A tryptophan in a loop, flanked by a phenylalanine on one side and a glycine and a histidine on the other, was the most distinctive residue of this site on the DUF2262 domain-containing protein from Bacillus. The site also took in a helix rich in charged residues and several strands.

Target sequence: SLRTANQLMQEQAKWDSSIKSFAANQLIDLAKDRKEQDESAEKQEELTLNQFISRISLESLHVYPQGEFEVYYHDGDLFWGHVIIVTGNINGSFHDAHIAG

Starting design, a helical minibinder of 69 residues: MESYAEREVRRQYRYARELQRLYREAKGDRRMLRGYLRILEYFYRNGLITENDYVFAFRLYRYALRRLQ

Co-folded model of the target and the binder:
Amino acid sequence: SLRTANQLMQEQAKWDSSIKSFAANQLIDLAKDRKEQDESAEKQEELTLNQFISRISLESLHVYPQGEFEVYYHDGDLFWGHVIIVTGNINGSFHDAHIAG
Amino acid sequence: MESYAEREVRRQYRYARELQRLYREAKGDRRMLRGYLRILEYFYRNGLITENDYVFAFRLYRYALRRLQ
């Protein structure tokens, strides 16, 4: 039904926002360390949580038994093309965020 | 049932995750950074992480040392 479709769309936006926020909080310091090792112009502006969140984009989602999930994000050049991986459970618990490549 | 390739990728992700945990613990302490580098080199020599993971981790190591000077 249309109500169910609207609920799924609303839930997706909430989940995406929550997962991205978790990833940003877990990884922002690593992203800042990586940014500061670049030898670009003198003082680059400080990377914010909002900039982190806006630069990453969903690549794929994997759901496993008992509500476990893995979400993969394109890194938006924050980590030299490494993938951002978030694991957690659909009950609202987030376990880990890390990069790999 | 996940494929062989999927299992291999997940194994490598576990080692990459461990390196990131160790970096967070070590980046403010020169002695701990020496330990971090030894583990990083071990993981790479034994094929437990990719070259991309190694290069990224090594550059973080160099940055952290520079910051402590």

The binder met the target mainly through its first and third helices. Each step made one or two changes to the working design, meaning the best design up to that point. Every structure and binding effect described here was predicted by computation, not measured.

## Step 1: R24E

R24E, in the binder's first helix, was predicted to bind worse and was not kept. R24 had donated a hydrogen bond to the backbone of target Q26, whereas the variant could not be placed on the target with confidence. Glutamate cannot donate that bond, and it brought negative charge toward a helix that already carried acidic residues. Either could explain the loss.

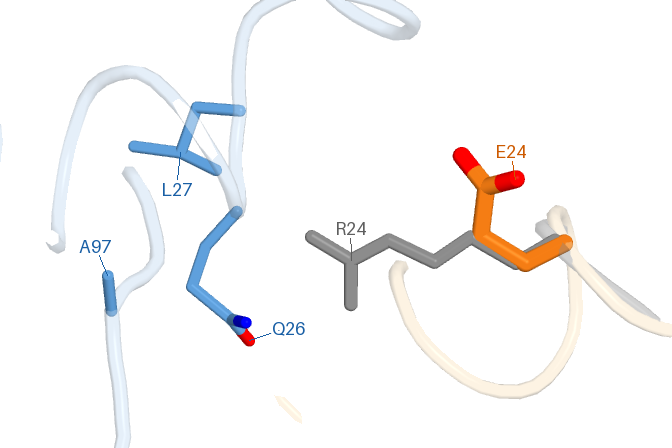
R24E laid onto the earlier design's pose, with the old side chain in gray, the new one in orange and target Q26, L27 and A97 in blue. Throughout, dashed lines are the polar contacts of just the one model drawn; some don't hold up in repeat predictions, and the text doesn't count them.

## Step 2: D53S

In the third helix, D53S was predicted to be deleterious, so the aspartate stayed. D53 had formed hydrogen bonds with target H82 and the backbone of target G101, linking the tryptophan's loop to the end of the chain. No reliable pose emerged with serine, which was probably too short to span the two partners and also lacked the charge.

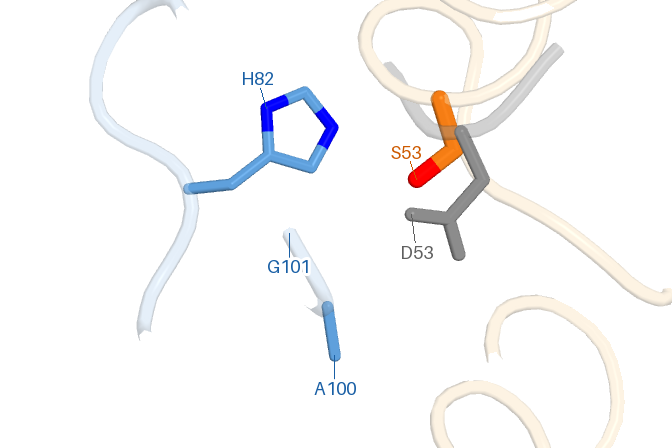
D53S beside target H82, A100 and G101.

## Step 3: F56R

The F56R variant, also altered in the third helix, was predicted to bind worse and was set aside. F56 had nestled among target L30, R34, F79, H82 and I99, where helix, loop and strand came together. The arginine's position was uncertain, but a charged group would plausibly fare badly in a largely nonpolar hollow suited to an aromatic ring.

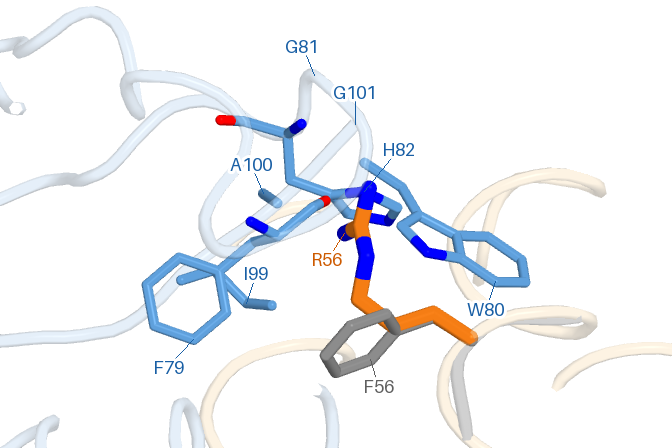
F56R overlaid on the earlier pose, near target F79, W80, H82 and I99.

## Step 4: R10V and R59Q

Made together, R10V in the first helix and R59Q in the third were predicted to be deleterious, and neither was carried forward. R10 had made a hydrogen bond to target Y64 and a salt bridge with target E70, while R59 had lain against target W80. The variant gave no dependable model of the complex. Valine could supply neither of R10's polar interactions, although this step alone could not divide the loss between the changes.

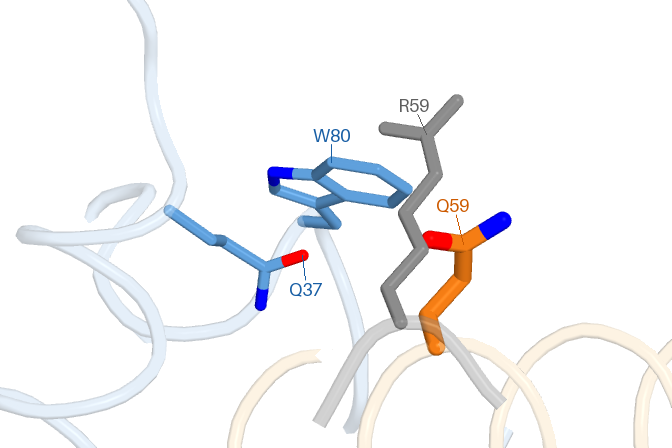
R59Q superimposed on the earlier pose, with target Q37 and W80.

## Step 5: G28H

With G28H in the first helix, the design was predicted to bind better, and it became the working design. Neither glycine nor histidine kept up any contact with the target, though binder V55, some way off, now touched target W80. Replacing a flexible glycine may have steadied the helix, but the local contacts did not explain the gain.

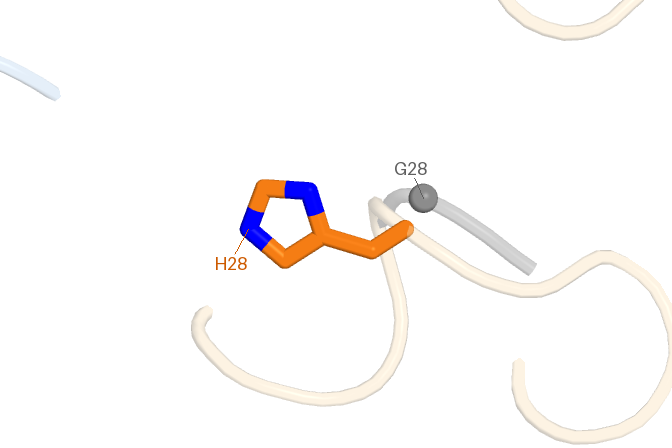
G28H, with no target residue near enough to be drawn.

## Step 6: Y23R

Y23R, in the first helix, was predicted to be strongly deleterious and was dropped. The tyrosine had rested against target L30 and D33 and hydrogen-bonded to D33. Arginine could in principle pair with that aspartate, yet no convincing arrangement was found. The position appeared to need the ring's flat surface against L30 as well as a polar tip.

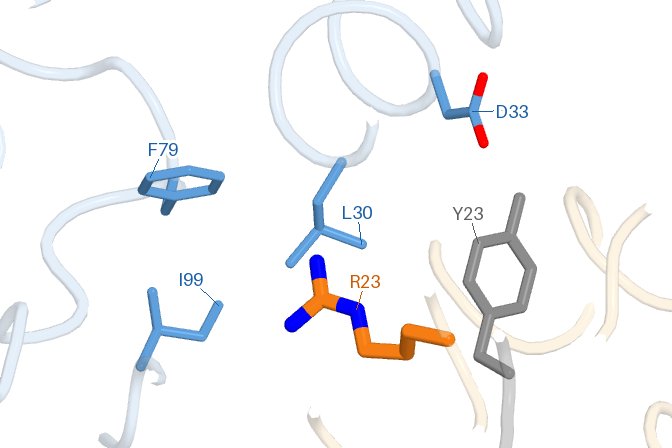
Y23R laid over the earlier pose, among target L30, D33, F79 and I99.

## Step 7: T50E and L60H

A variant combining T50E, in the loop before the third helix, with L60H, within that helix, was predicted to bind far worse. Both changes were discarded. T50 had touched target G101, and L60 had sat against target L30 and D33; how their replacements would lie remained unresolved. Histidine may have been too polar beside L30, or glutamate may have put unwelcome charge near binder D53, but the effects were not separated.

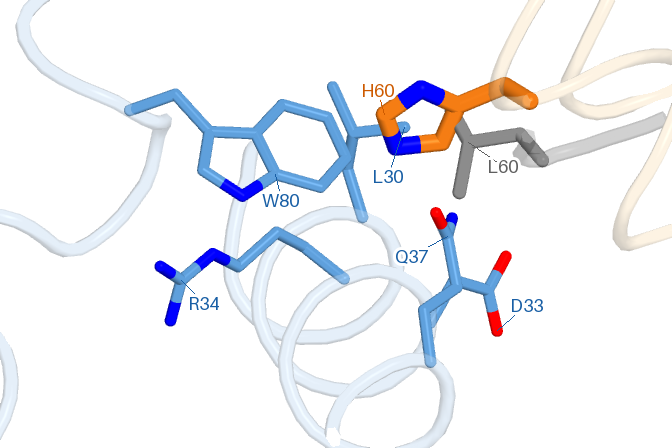
L60H with target L30, D33, R34, Q37 and W80.

## Step 8: N52K

Near the start of the third helix, N52K was predicted to be beneficial and joined G28H in the working design. The asparagine had contacted only target H82. Lysine kept that contact, extended along target G81 and G101, and formed a hydrogen bond to the G81 backbone. Its extra reach probably mattered, since a lysine can lay its hydrocarbon stem along a surface while offering its amine to an exposed carbonyl.

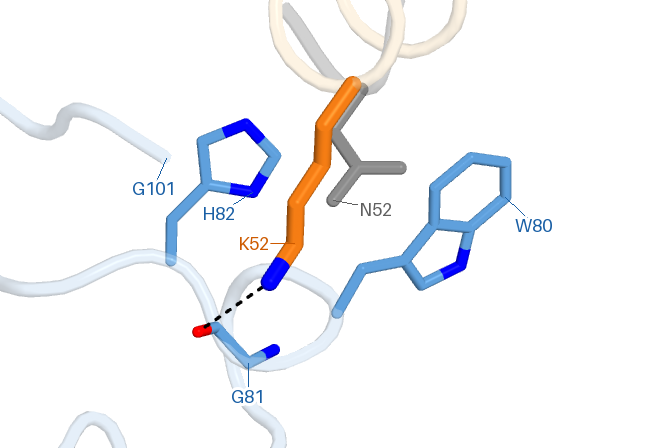
N52K next to target W80, G81, H82 and G101.

## Step 9: Y13I and Y63L

Pairing Y13I in the first helix with Y63L in the third gave a design predicted to bind better, and both were adopted. Y13 had covered target Y72, I85 and A100, of which isoleucine retained I85 and A100. L63 stayed against target D33 and E36 but gave up the tyrosine's contact with Q37 and its hydrogen bond to E36. Binder Y23 also stopped packing against target D33.

A thinner set of contacts did not account for the improvement. Smaller aliphatic side chains may have let the helices settle more comfortably, and leucine generally favors a helix, but neither change could be credited alone.

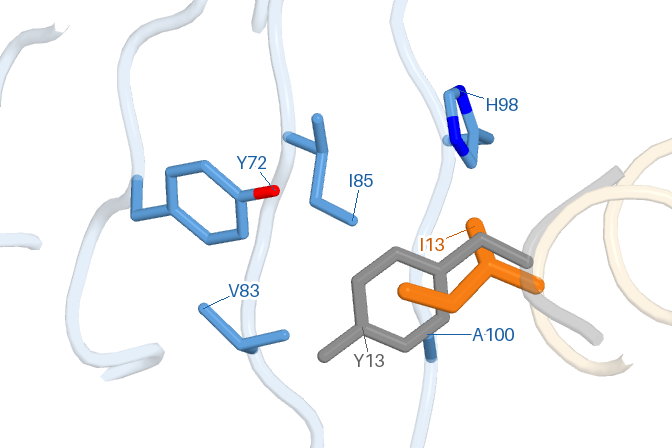
Y13I facing target Y72, V83, I85, H98 and A100.

## Step 10: Y36F

Y36F, in the binder's second helix, was predicted to be neutral, and the working design kept its tyrosine. Neither ring made lasting contact with the target, so the hydroxyl that was removed seemed to have little bearing on the interface.

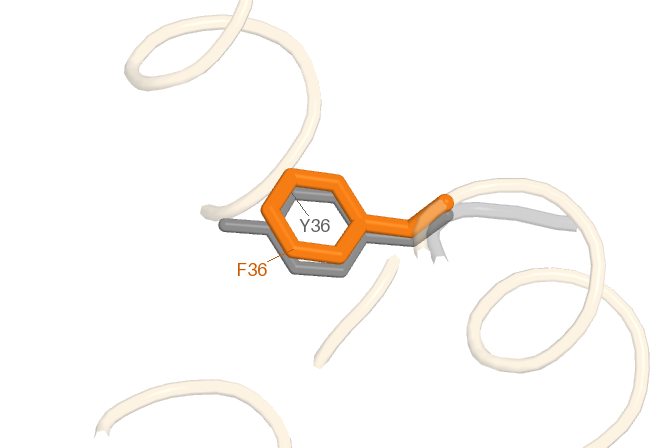
Y36F, with no target residue close enough to appear.

## Step 11: F56Q

Putting glutamine in the middle of the third helix, F56Q, was predicted to be highly deleterious, and F56 remained. The ring's contacts with target L30, R34, F79, H82 and I99 gave way to a complex that could not be modelled reliably. Both a charged and an uncharged polar replacement had now lost ground, suggesting that the common problem was the missing nonpolar ring.

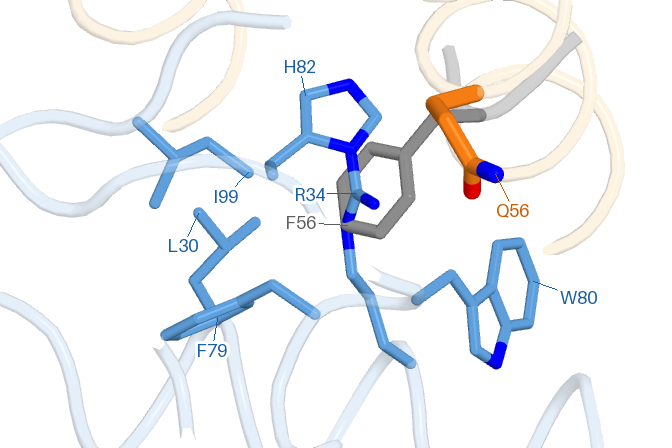
F56Q surrounded by target L30, R34, F79, W80, H82 and I99.

## Step 12: L60Q

One helical turn further along, L60Q was predicted to bind much worse and was rejected. Leucine had leaned on target L30 and D33, while the glutamine variant had no well-defined placement. Because the two side chains are similar in size, polarity beside L30 was the likely cause. This also made L60H a plausible contributor in step 7, without clearing T50E.

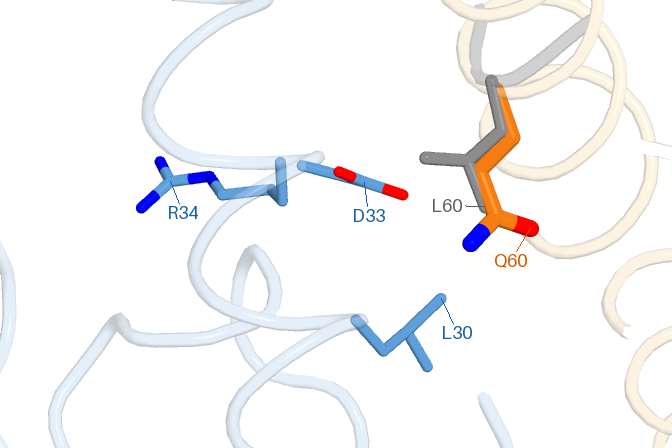
L60Q mapped onto the earlier pose, beside target L30, D33 and R34.

## Step 13: R59Q

On its own, R59Q was predicted to bind about as well as the working design, which kept its arginine. By this stage R59 lay against target Q37 and W80 and formed a salt bridge with target D38. Glutamine retained only Q37, but added a hydrogen bond to it that may have offset the losses. The result pointed to R10V as the likelier cause of the decline in step 4, although the surrounding design had changed since then.

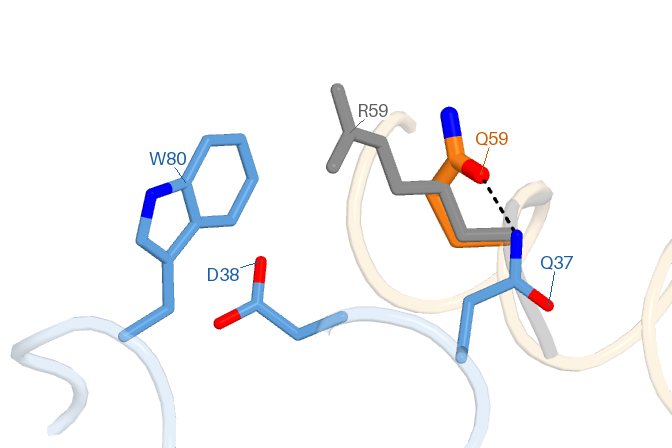
R59Q near target Q37, D38 and W80.

## Step 14: R17L

The first-helix change R17L was predicted to be severely deleterious and was not taken forward. Leucine touched the same target strand residues as arginine, D96 and H98, so the contacts left the large drop unexplained. Arginine's positive charge may have complemented D96 even without a steady salt bridge, whereas leucine would cover a polar patch and offer it no partner.

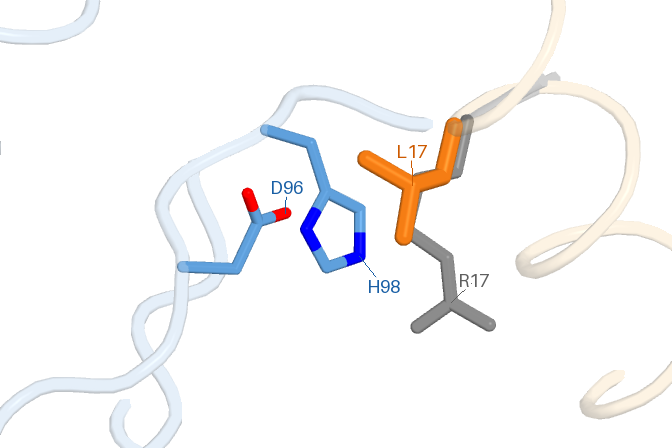
R17L opposite target D96 and H98.

## Step 15: I13F

With I13F the binder was predicted to bind worse, so isoleucine stayed in the first helix. Phenylalanine kept the contacts with target I85 and A100 and added Y72 and V83, showing that touching more residues need not help. Taken with step 9, this suggested that an aromatic ring suited this strand surface less well than a compact, branched side chain, perhaps because it held the helix slightly away.

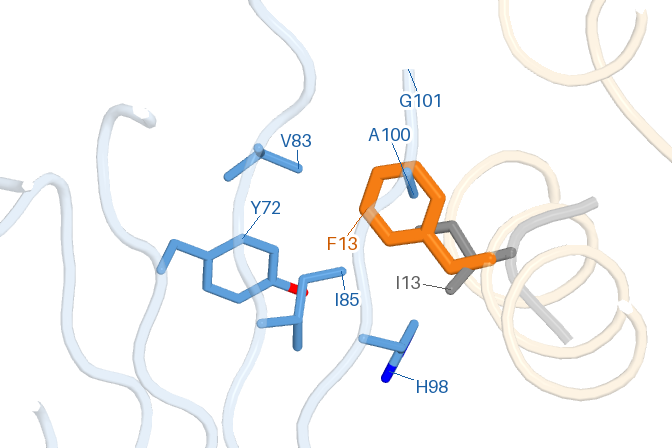
I13F against target Y72, V83, I85, H98, A100 and G101.

## Step 16: V9R

V9R, early in the first helix, was predicted to be beneficial and entered the working design. Valine had made no persistent contact with the target, but arginine reached the backbone of target G101 and hydrogen-bonded to it. Binder L63 also gained a contact with target Q37. Much as at position 52, a long, positively charged donor seemed to help by reaching backbone oxygen that a shorter residue could not.

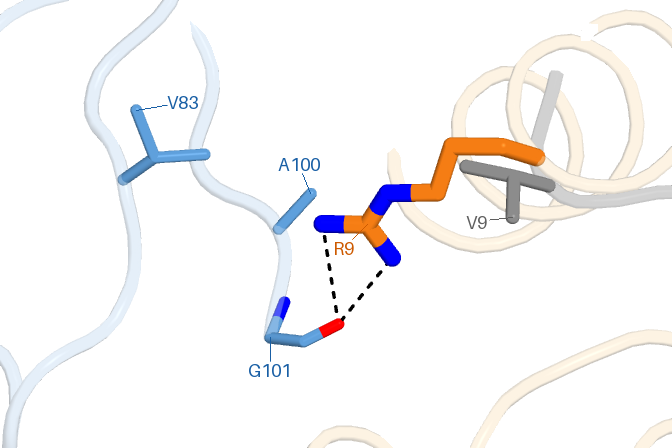
V9R alongside target V83, A100 and G101.

## What the target wanted

The best design was the one from step 16, carrying V9R, Y13I, G28H, N52K and Y63L. It was predicted to bind far better than the starting design, and its interface was modelled with confidence.

Final sequence: MESYAERERRRQIRYARELQRLYREAKHDRRMLRGYLRILEYFYRNGLITEKDYVFAFRLYRLALRRLQ

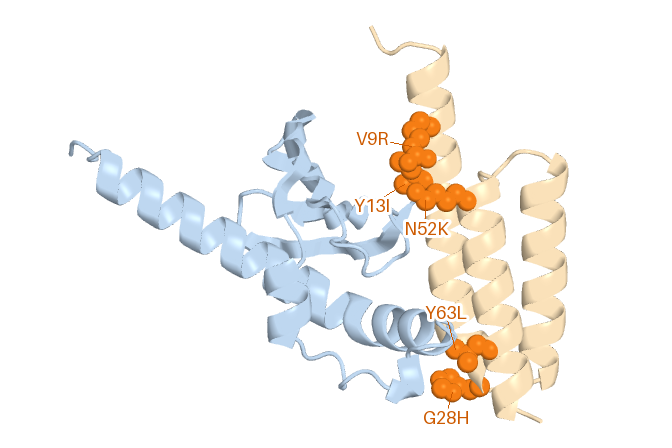
The whole final complex, with the target in pale blue, the binder in pale orange and the side chains that differ from the start as orange spheres.

The predictions favored a nonpolar center around target L30, built from binder Y23, F56 and L60. F56 also reached target F79, W80, H82 and I99, and Y23 added a hydrogen bond to target D33. Every polar or charged replacement tried at these three positions was predicted to weaken binding, most of them greatly. Over target I85 and A100, isoleucine at binder position 13 was preferred to the larger phenylalanine.

Around that center, the predictions favored polar side chains with enough reach: binder R9, K52 and D53 for hydrogen bonds to target G101, G81 and H82, and arginine over leucine at position 17, beside target H98. G101 ended the modelled sequence, so its contacts could differ in a longer protein. Binder Q20 bonded to the backbone of target I99, K27 paired with target D33, and R67 paired with D33 and E36, but none of these three was varied.

Binder positions 36 and 59 tolerated phenylalanine and glutamine, respectively. R24 and probably R10 appeared worth keeping, although neither held a steady contact in the final model. Above all, the predictions favored designs that avoided polar substitutions in the center, a shortened residue at position 53, and the loss of arginines from the target-facing side of the first helix.